# Designing a minibinder for kinesin light chain

The target is a stretch of vertebrate kinesin light chain, the subunit that helps link the kinesin motor to its cargo.

Target sequence: MWGLTMSSKDPVIEKMSQDEIMTTTRQVVQGLDALKNDYRSVLHNLNDTLRVIEHPEEQRIVEEKSSIVARSLEMITGLGEAQVMLALTNHLNAVESEKQKQRAQVRRLGQENSWLREELAGTQQKLQRSEQQVAQLEEEKKQLEFMNHLMKLNDNQPSSTNPKEMEVTTSLSVLSPWRP

The site is helical, with nonpolar residues such as I21, L32, L35 and I76 lying among charged ones such as E20, D38 and K65. The starting binder has 67 residues and lays two helices along it.

Starting binder: MMSIEEILEELKKAQKRSKKLRKKVKKFNKDPHPSIKEIIELFDELEEFAADAAVLFIILEERASSQ

Computed backbone of the complex, before any changes:
């Protein structure tokens, strides 16, 4: 039920396997280097045995084979160290590249967030000013309508009782064109 | 084309084979009179292991480069 097949596309599992591969590869390289050193001891100890080999052809074959083994072990230990270092470098470069991409995105989003907050604050301030202007204009309109209504009553009535004096002094010079 | 799990298994086999060969080399080093046949057989095993390790390291390099 839990799937017997593992996808190599799972980033967590792939990263854990890469770390284990790098560790095991280093251990193989270390083993090869140790084997190279033990092989040198074999060659040193064989020096006396090689001198007692009676047949020149057999001595030549052993010496030729020993040269091939020595070169093979030297080449492979050097190759293994290069491969481990390359694998580690490539892994670290990939992680650093992804980290830099994420940092750039965070920086871009941070800048956009700051601009939107400033724009929102400015828009709120303009809205507040517009609301204030609308309220002032509405109050002035009420006062003008009231005064106009009183003027029409006075014009149409020949002799009415004089009301007490009414004083209206208002200046509406600020506009706030607020809309919902 | 080996999977990551197949590569890891082969590396672990190579690690065990390296330890086994190292024990053989140390045992061989204690023999004061090895025969020519024994010498050639040991050297053949060492050469074969080096070749097999080279293949694994090439495969590892290919996968590291494709990331």

All structures and outcomes here are model predictions, so experiments might show otherwise. Mutations always refer to the binder, and each variant is built on and compared with the reference, the best design so far.

## P34H+A64K

With P34H+A64K, predicted binding stays about level. The binder's loop residue 34 gives up packing on target L46 and only grazes T49, while K64 in helix 2 trades target A87 for L86. These contacts appear to matter little, or their changes cancel. The starting design remains the reference.

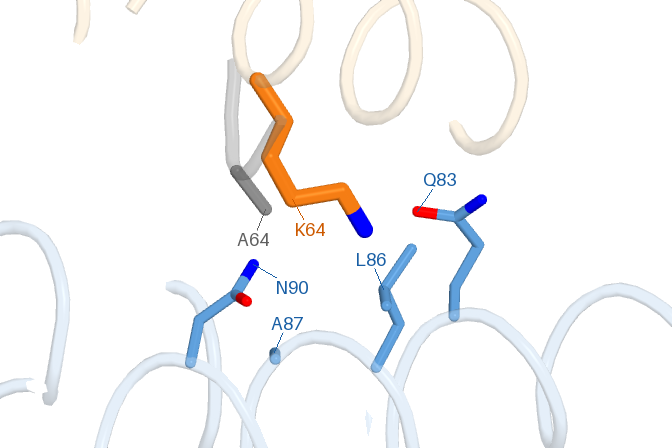
A64K beside target Q83, L86, A87 and N90, with the old side chain gray, the new one orange and target residues blue. Each close-up shows one of several predicted models, with close polar atoms joined by dashes; the text follows the consensus of the predictions, so the two can differ.

## Q15K+L60M

Against the target, Q15K+L60M is predicted to perform better than the reference. In helix 1, K15 keeps the glutamine's hydrogen bond and packing with target Q27. In helix 2, flexible M60 still brushes target I21 and T25 and now reaches Q83 and L86. These small differences do not clearly explain the gain. Both mutations are carried forward.

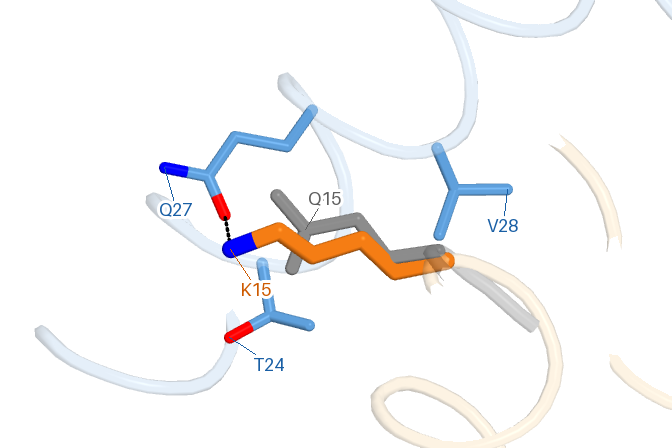
Q15K with target T24, Q27 and V28.

## S18A+M60F

Relative to the reference, S18A+M60F weakens the predicted association. Alanine loses the serine's light touch on target G31 and L35. F60 packs on target I21 and Q83, but binder A53 loses target I76 and binder F57 loses Q83. The rigid ring may gain its contacts at its neighbors' expense.

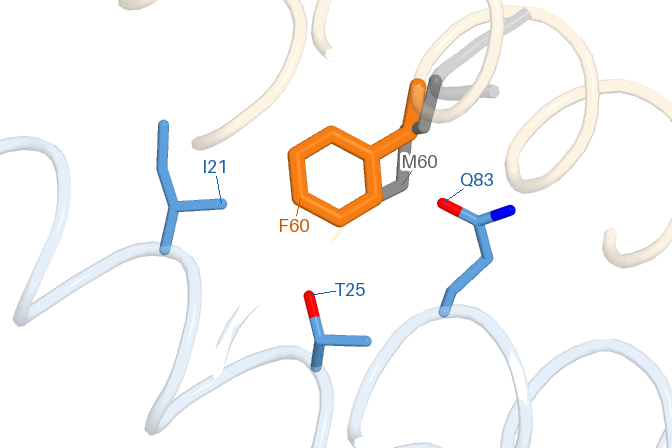
M60F with target I21, T25 and Q83.

## R22E+A54Y

With R22E+A54Y, predicted binding goes down. Binder R22 packs on target A34 and L35 and forms a salt bridge with D38; glutamate instead puts like charges close together. Y54 adds packing on target M75, I76 and L79 where alanine barely reaches, but the charge reversal probably outweighs any benefit.

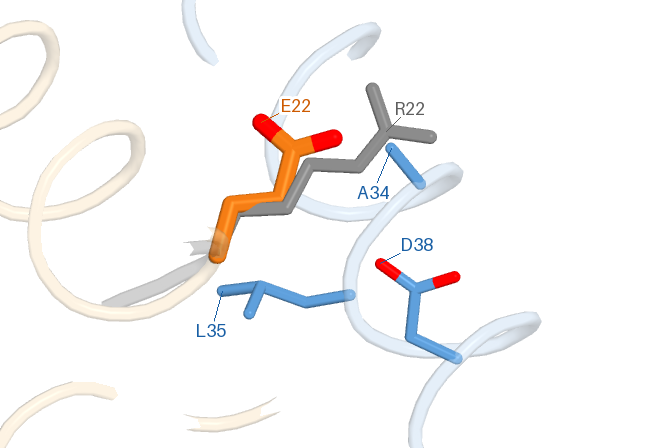
R22E with target A34, L35 and D38.

## L11Y+Q67S

The L11Y+Q67S variant is predicted to perform far worse than the reference. Y11 packs on target T24 and T25 just as leucine does, and the binder's last residue only shifts a faint contact from target N90 to A94. Helix 2 loses packing on target I76, L79 and L86, suggesting that the bulkier tyrosine disturbs the fit.

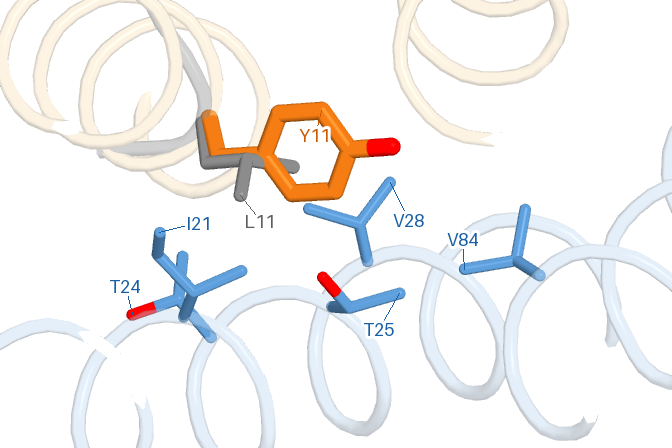
L11Y with target I21, T24, T25, V28 and V84.

## R22K+I40A

R22K+I40A greatly weakens the modelled association, and the binder has no reliable placement. Lysine keeps the charge but lacks the broad guanidinium group that arginine offers target D38. Alanine shortens a side chain that rests on target V62 and K65. Either change could be responsible.

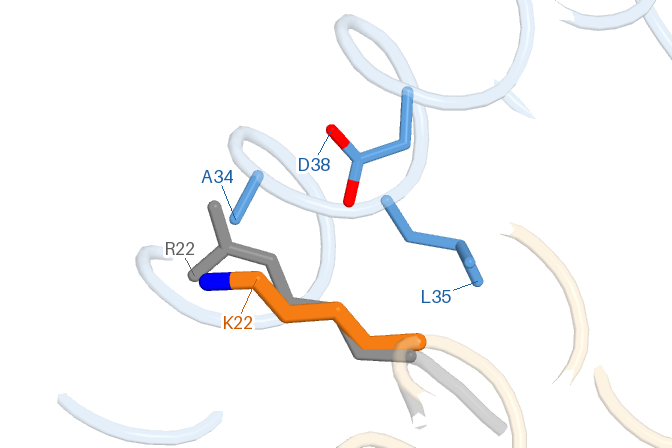
R22K with target A34, L35 and D38.

## L11P+I39L

Predicted binding falls steeply with L11P+I39L, leaving the pose uncertain. In the reference, binder L11 packs on target T24 and T25, and binder I39 on target L46. Proline cannot donate a backbone hydrogen bond, so disruption of helix 1 seems a likelier cause than the mild leucine swap.

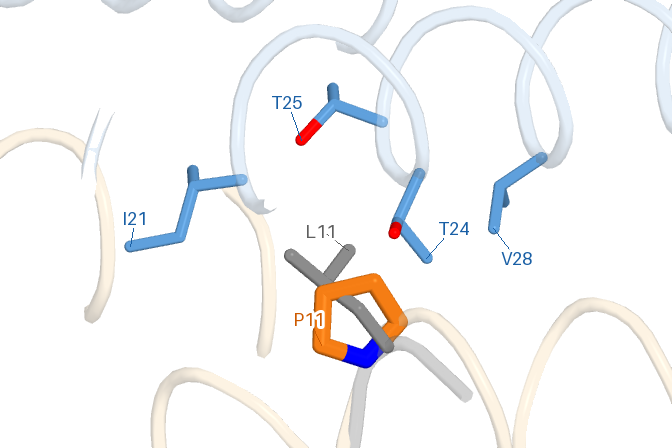
L11P laid onto the reference pose, with target I21, T24, T25 and V28.

## K12P+F57L

Against the target, K12P+F57L is expected to do far worse than the reference. P12 removes a salt bridge with target E20 and may kink helix 1. Binder F57 spans target L32, I76, L79, G80 and Q83, whereas the smaller leucine packs only on V29. Both losses plausibly contribute.

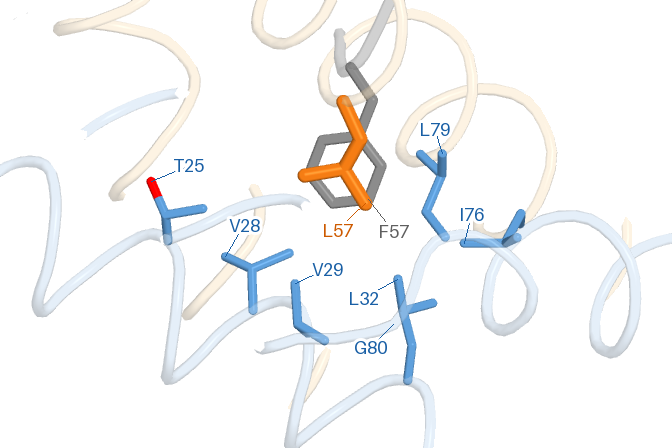
F57L with target T25, V28, V29, L32, I76, L79 and G80.

## R22G+F57Y

Relative to the reference, R22G+F57Y sharply weakens the predicted association. Glycine removes the salt bridge with target D38 and tends to loosen helices. Y57 keeps only target L79 from the phenylalanine's broad patch, perhaps because its hydroxyl is hard to bury there.

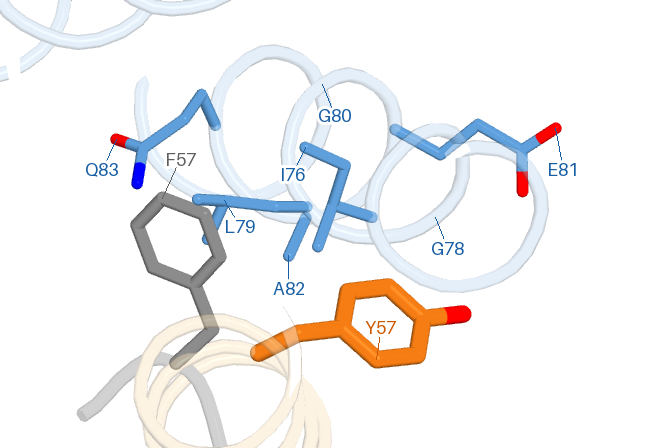
F57Y with target I76, L79, G80 and Q83 among the surrounding residues.

## I4P+F57L

What I4P+F57L does to predicted binding is lower it. Binder residue 4 leaves target I21 for L92 and V95, while L57 holds L79 and V84 in place of the wider patch. The binder appears to shift its seating, and the new contacts seem not to compensate.

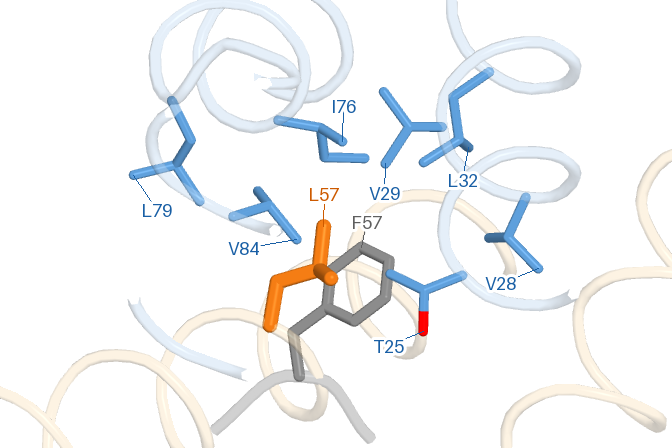
F57L with target L32, I76, L79 and V84 among the surrounding residues.

## K15E+F57L

The K15E+F57L variant performs far worse than the reference in the model, with no dependable pose. Glutamate reverses the charge of the binder residue that hydrogen-bonds to target Q27, while leucine removes the aromatic ring from helix 2. Their effects cannot be separated.

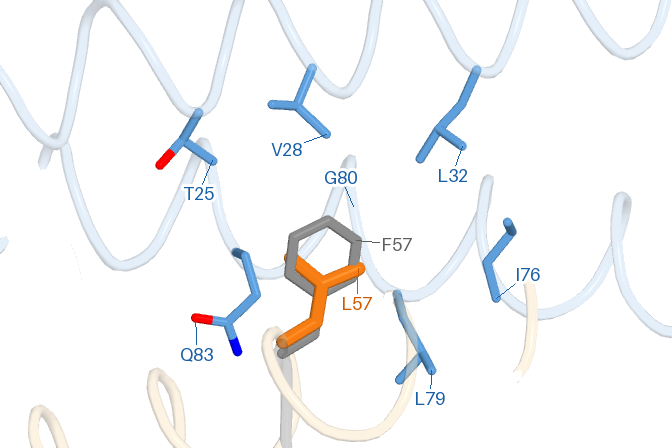
F57L with target T25, V28, L32, I76, L79, G80 and Q83.

## L21Y+M60E

L21Y+M60E weakens the predicted association severely, and the binder's position becomes unclear. Tyrosine enlarges a side chain that packs on target L35, and glutamate brings charge near target I21, which methionine only brushes. Crowding and the cost of burying charge are both possible explanations.

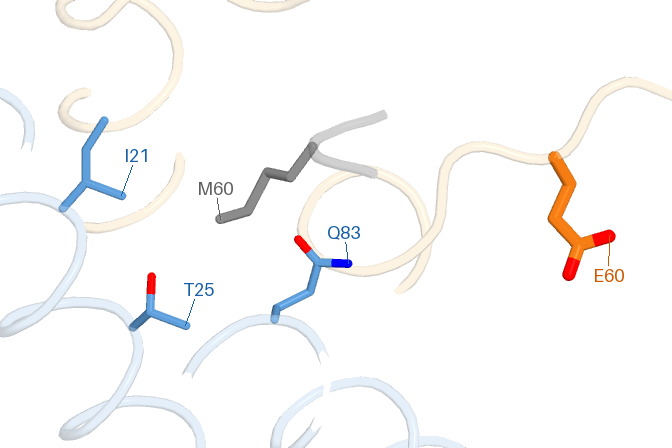
M60E laid onto the reference pose, with target I21, T25 and Q83.

## F57L+E61I

With F57L+E61I, computed binding drops a long way. I61 packs on target Q83, which glutamate only grazes, but L57 retains just G80, and binder A53 loses target I76. Every variant replacing F57 has lost ground. Each carries a second mutation, yet the pattern suggests that this patch needs phenylalanine's large, nonpolar face.

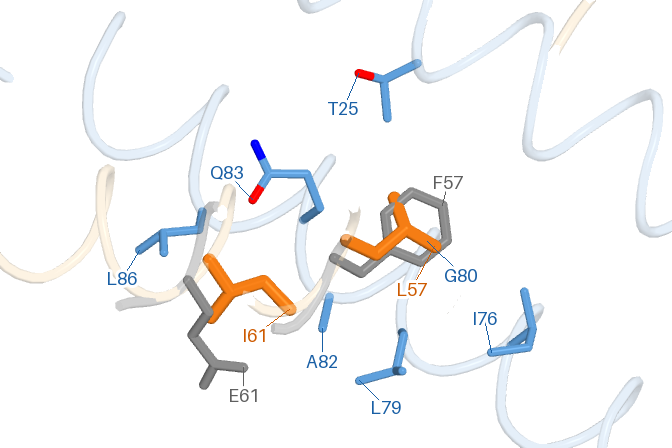
F57L+E61I with target T25, I76, L79, G80, A82, Q83 and L86.

## S18I+R63W

Against the target, S18I+R63W is predicted to outperform the reference. Where serine barely meets target G31 and L35, I18 packs on V28, G31 and L32. Glycine has no side chain, so it probably leaves a hollow that isoleucine fills. W63 lightly touches target Q18, where arginine has no lasting contact, and binder I4 and I7 gain packing around target Q18 and I21. The credit cannot be divided, and both mutations enter the reference.

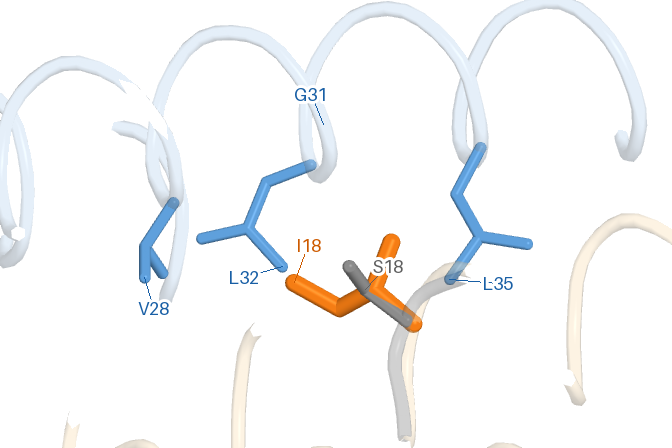
S18I with target V28, G31, L32 and L35.

## I18M+A50Y

Relative to the new reference, I18M+A50Y greatly weakens the modelled association. M18 keeps target V28 and G31 but loses L32. Alanine at binder position 50 sits against target S72 and I76; tyrosine also reaches L32, L35, V69 and L73, while binder E47 loses its salt bridge with target K65. The ring may wedge the helices apart, so more contact need not mean a better fit.

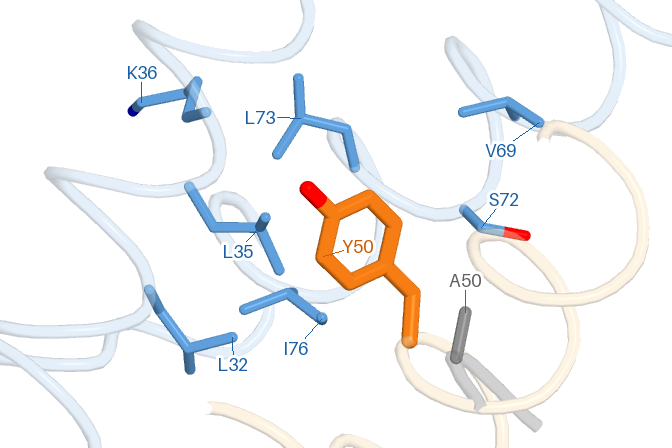
A50Y with target L32, L35, K36, V69, S72, L73 and I76.

## I18R+A54N

Predicted binding goes far down with I18R+A54N. R18 keeps only target G31 from isoleucine's patch, and neighboring binder residues lose packing on target Q27, A34 and L35. N54, like alanine, makes only faint contact. A long, charged side chain probably suits the nonpolar hollow poorly.

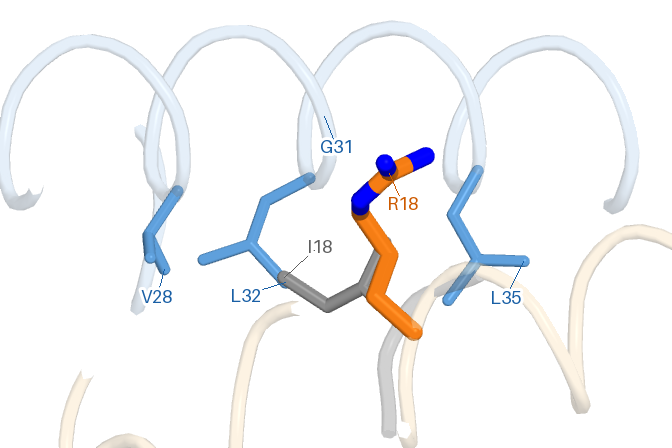
I18R with target V28, G31, L32 and L35.

## I4V+L8Q

The I4V+L8Q variant is predicted to perform on par with the reference. V4 keeps target I21 but loses S17 and Q18. Q8 still packs on target E20 and I21 and replaces leucine's packing on T24 with a hydrogen bond. This end of the site seems to tolerate modest changes. The reference is unchanged.

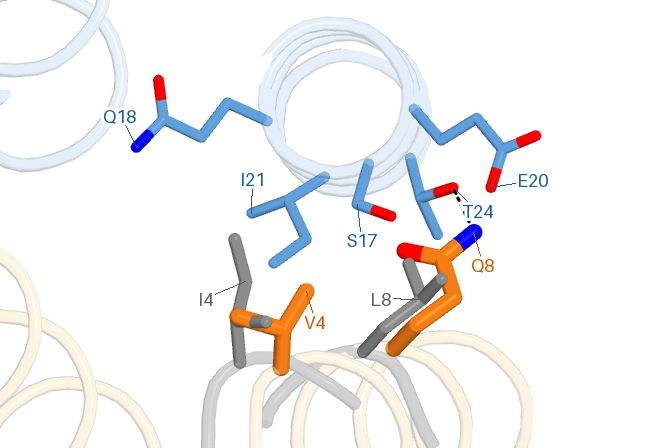
I4V+L8Q with target S17, Q18, E20, I21 and T24.

## N29S+E47A

Relative to the reference, N29S+E47A leaves the predicted association about the same. Serine gives up hydrogen bonds to target S41 and N45. Alanine drops packing on target I68 and a salt bridge with K65, for which binder D44 may be partner enough. These polar contacts look dispensable, but the reference stays.

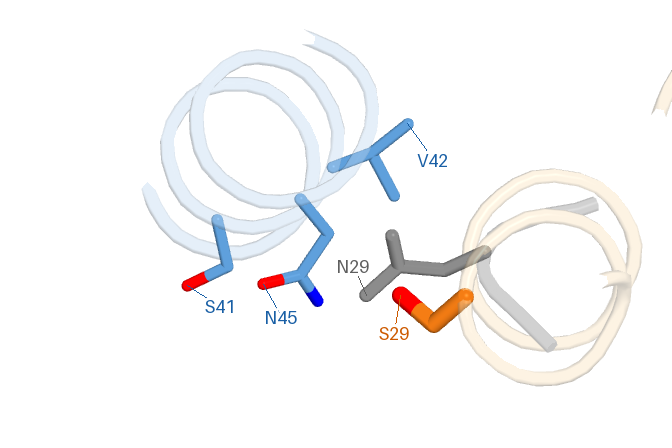
N29S with target S41, V42 and N45.

## What this target wants from a binder

The best design carries Q15K+S18I+L60M+R63W. It is predicted to bind far better than the starting design, with a confidently modelled interface.

Final binder: MMSIEEILEELKKAKKRIKKLRKKVKKFNKDPHPSIKEIIELFDELEEFAADAAVLFIIMEEWASSQ

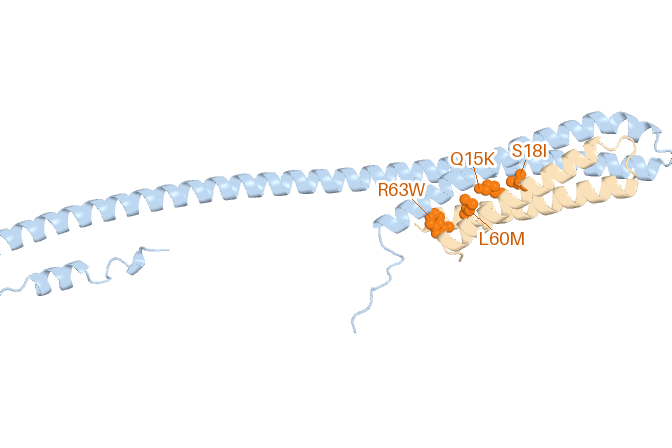
The final complex, with the target pale blue, the binder pale orange and side chains that differ from the start as orange spheres.

The predictions favor a closely fitted nonpolar core, although paired mutations make each preference an inference. Binder position 57 is best served by phenylalanine across target L32, I76, L79, G80 and Q83, and position 18 by a branched hydrophobe over target V28, G31 and L32. Binder L11 and L21 supply moderate bulk against target T24 and L35, while small A50 and A53 fit against target I76. Binder F43, L46 and F49, never varied, extend the core over target L35, Y39 and V69.

Around that core, the predictions favor arginine at binder position 22 facing target D38, lysine at 15 beside target Q27, and flexible methionine at 60. Binder positions 8, 29 and 47 appear more forgiving. They disfavor proline or glycine in helix 1, negative charge beside target D38, charged side chains on nonpolar patches, and tyrosine where a smaller residue already fits.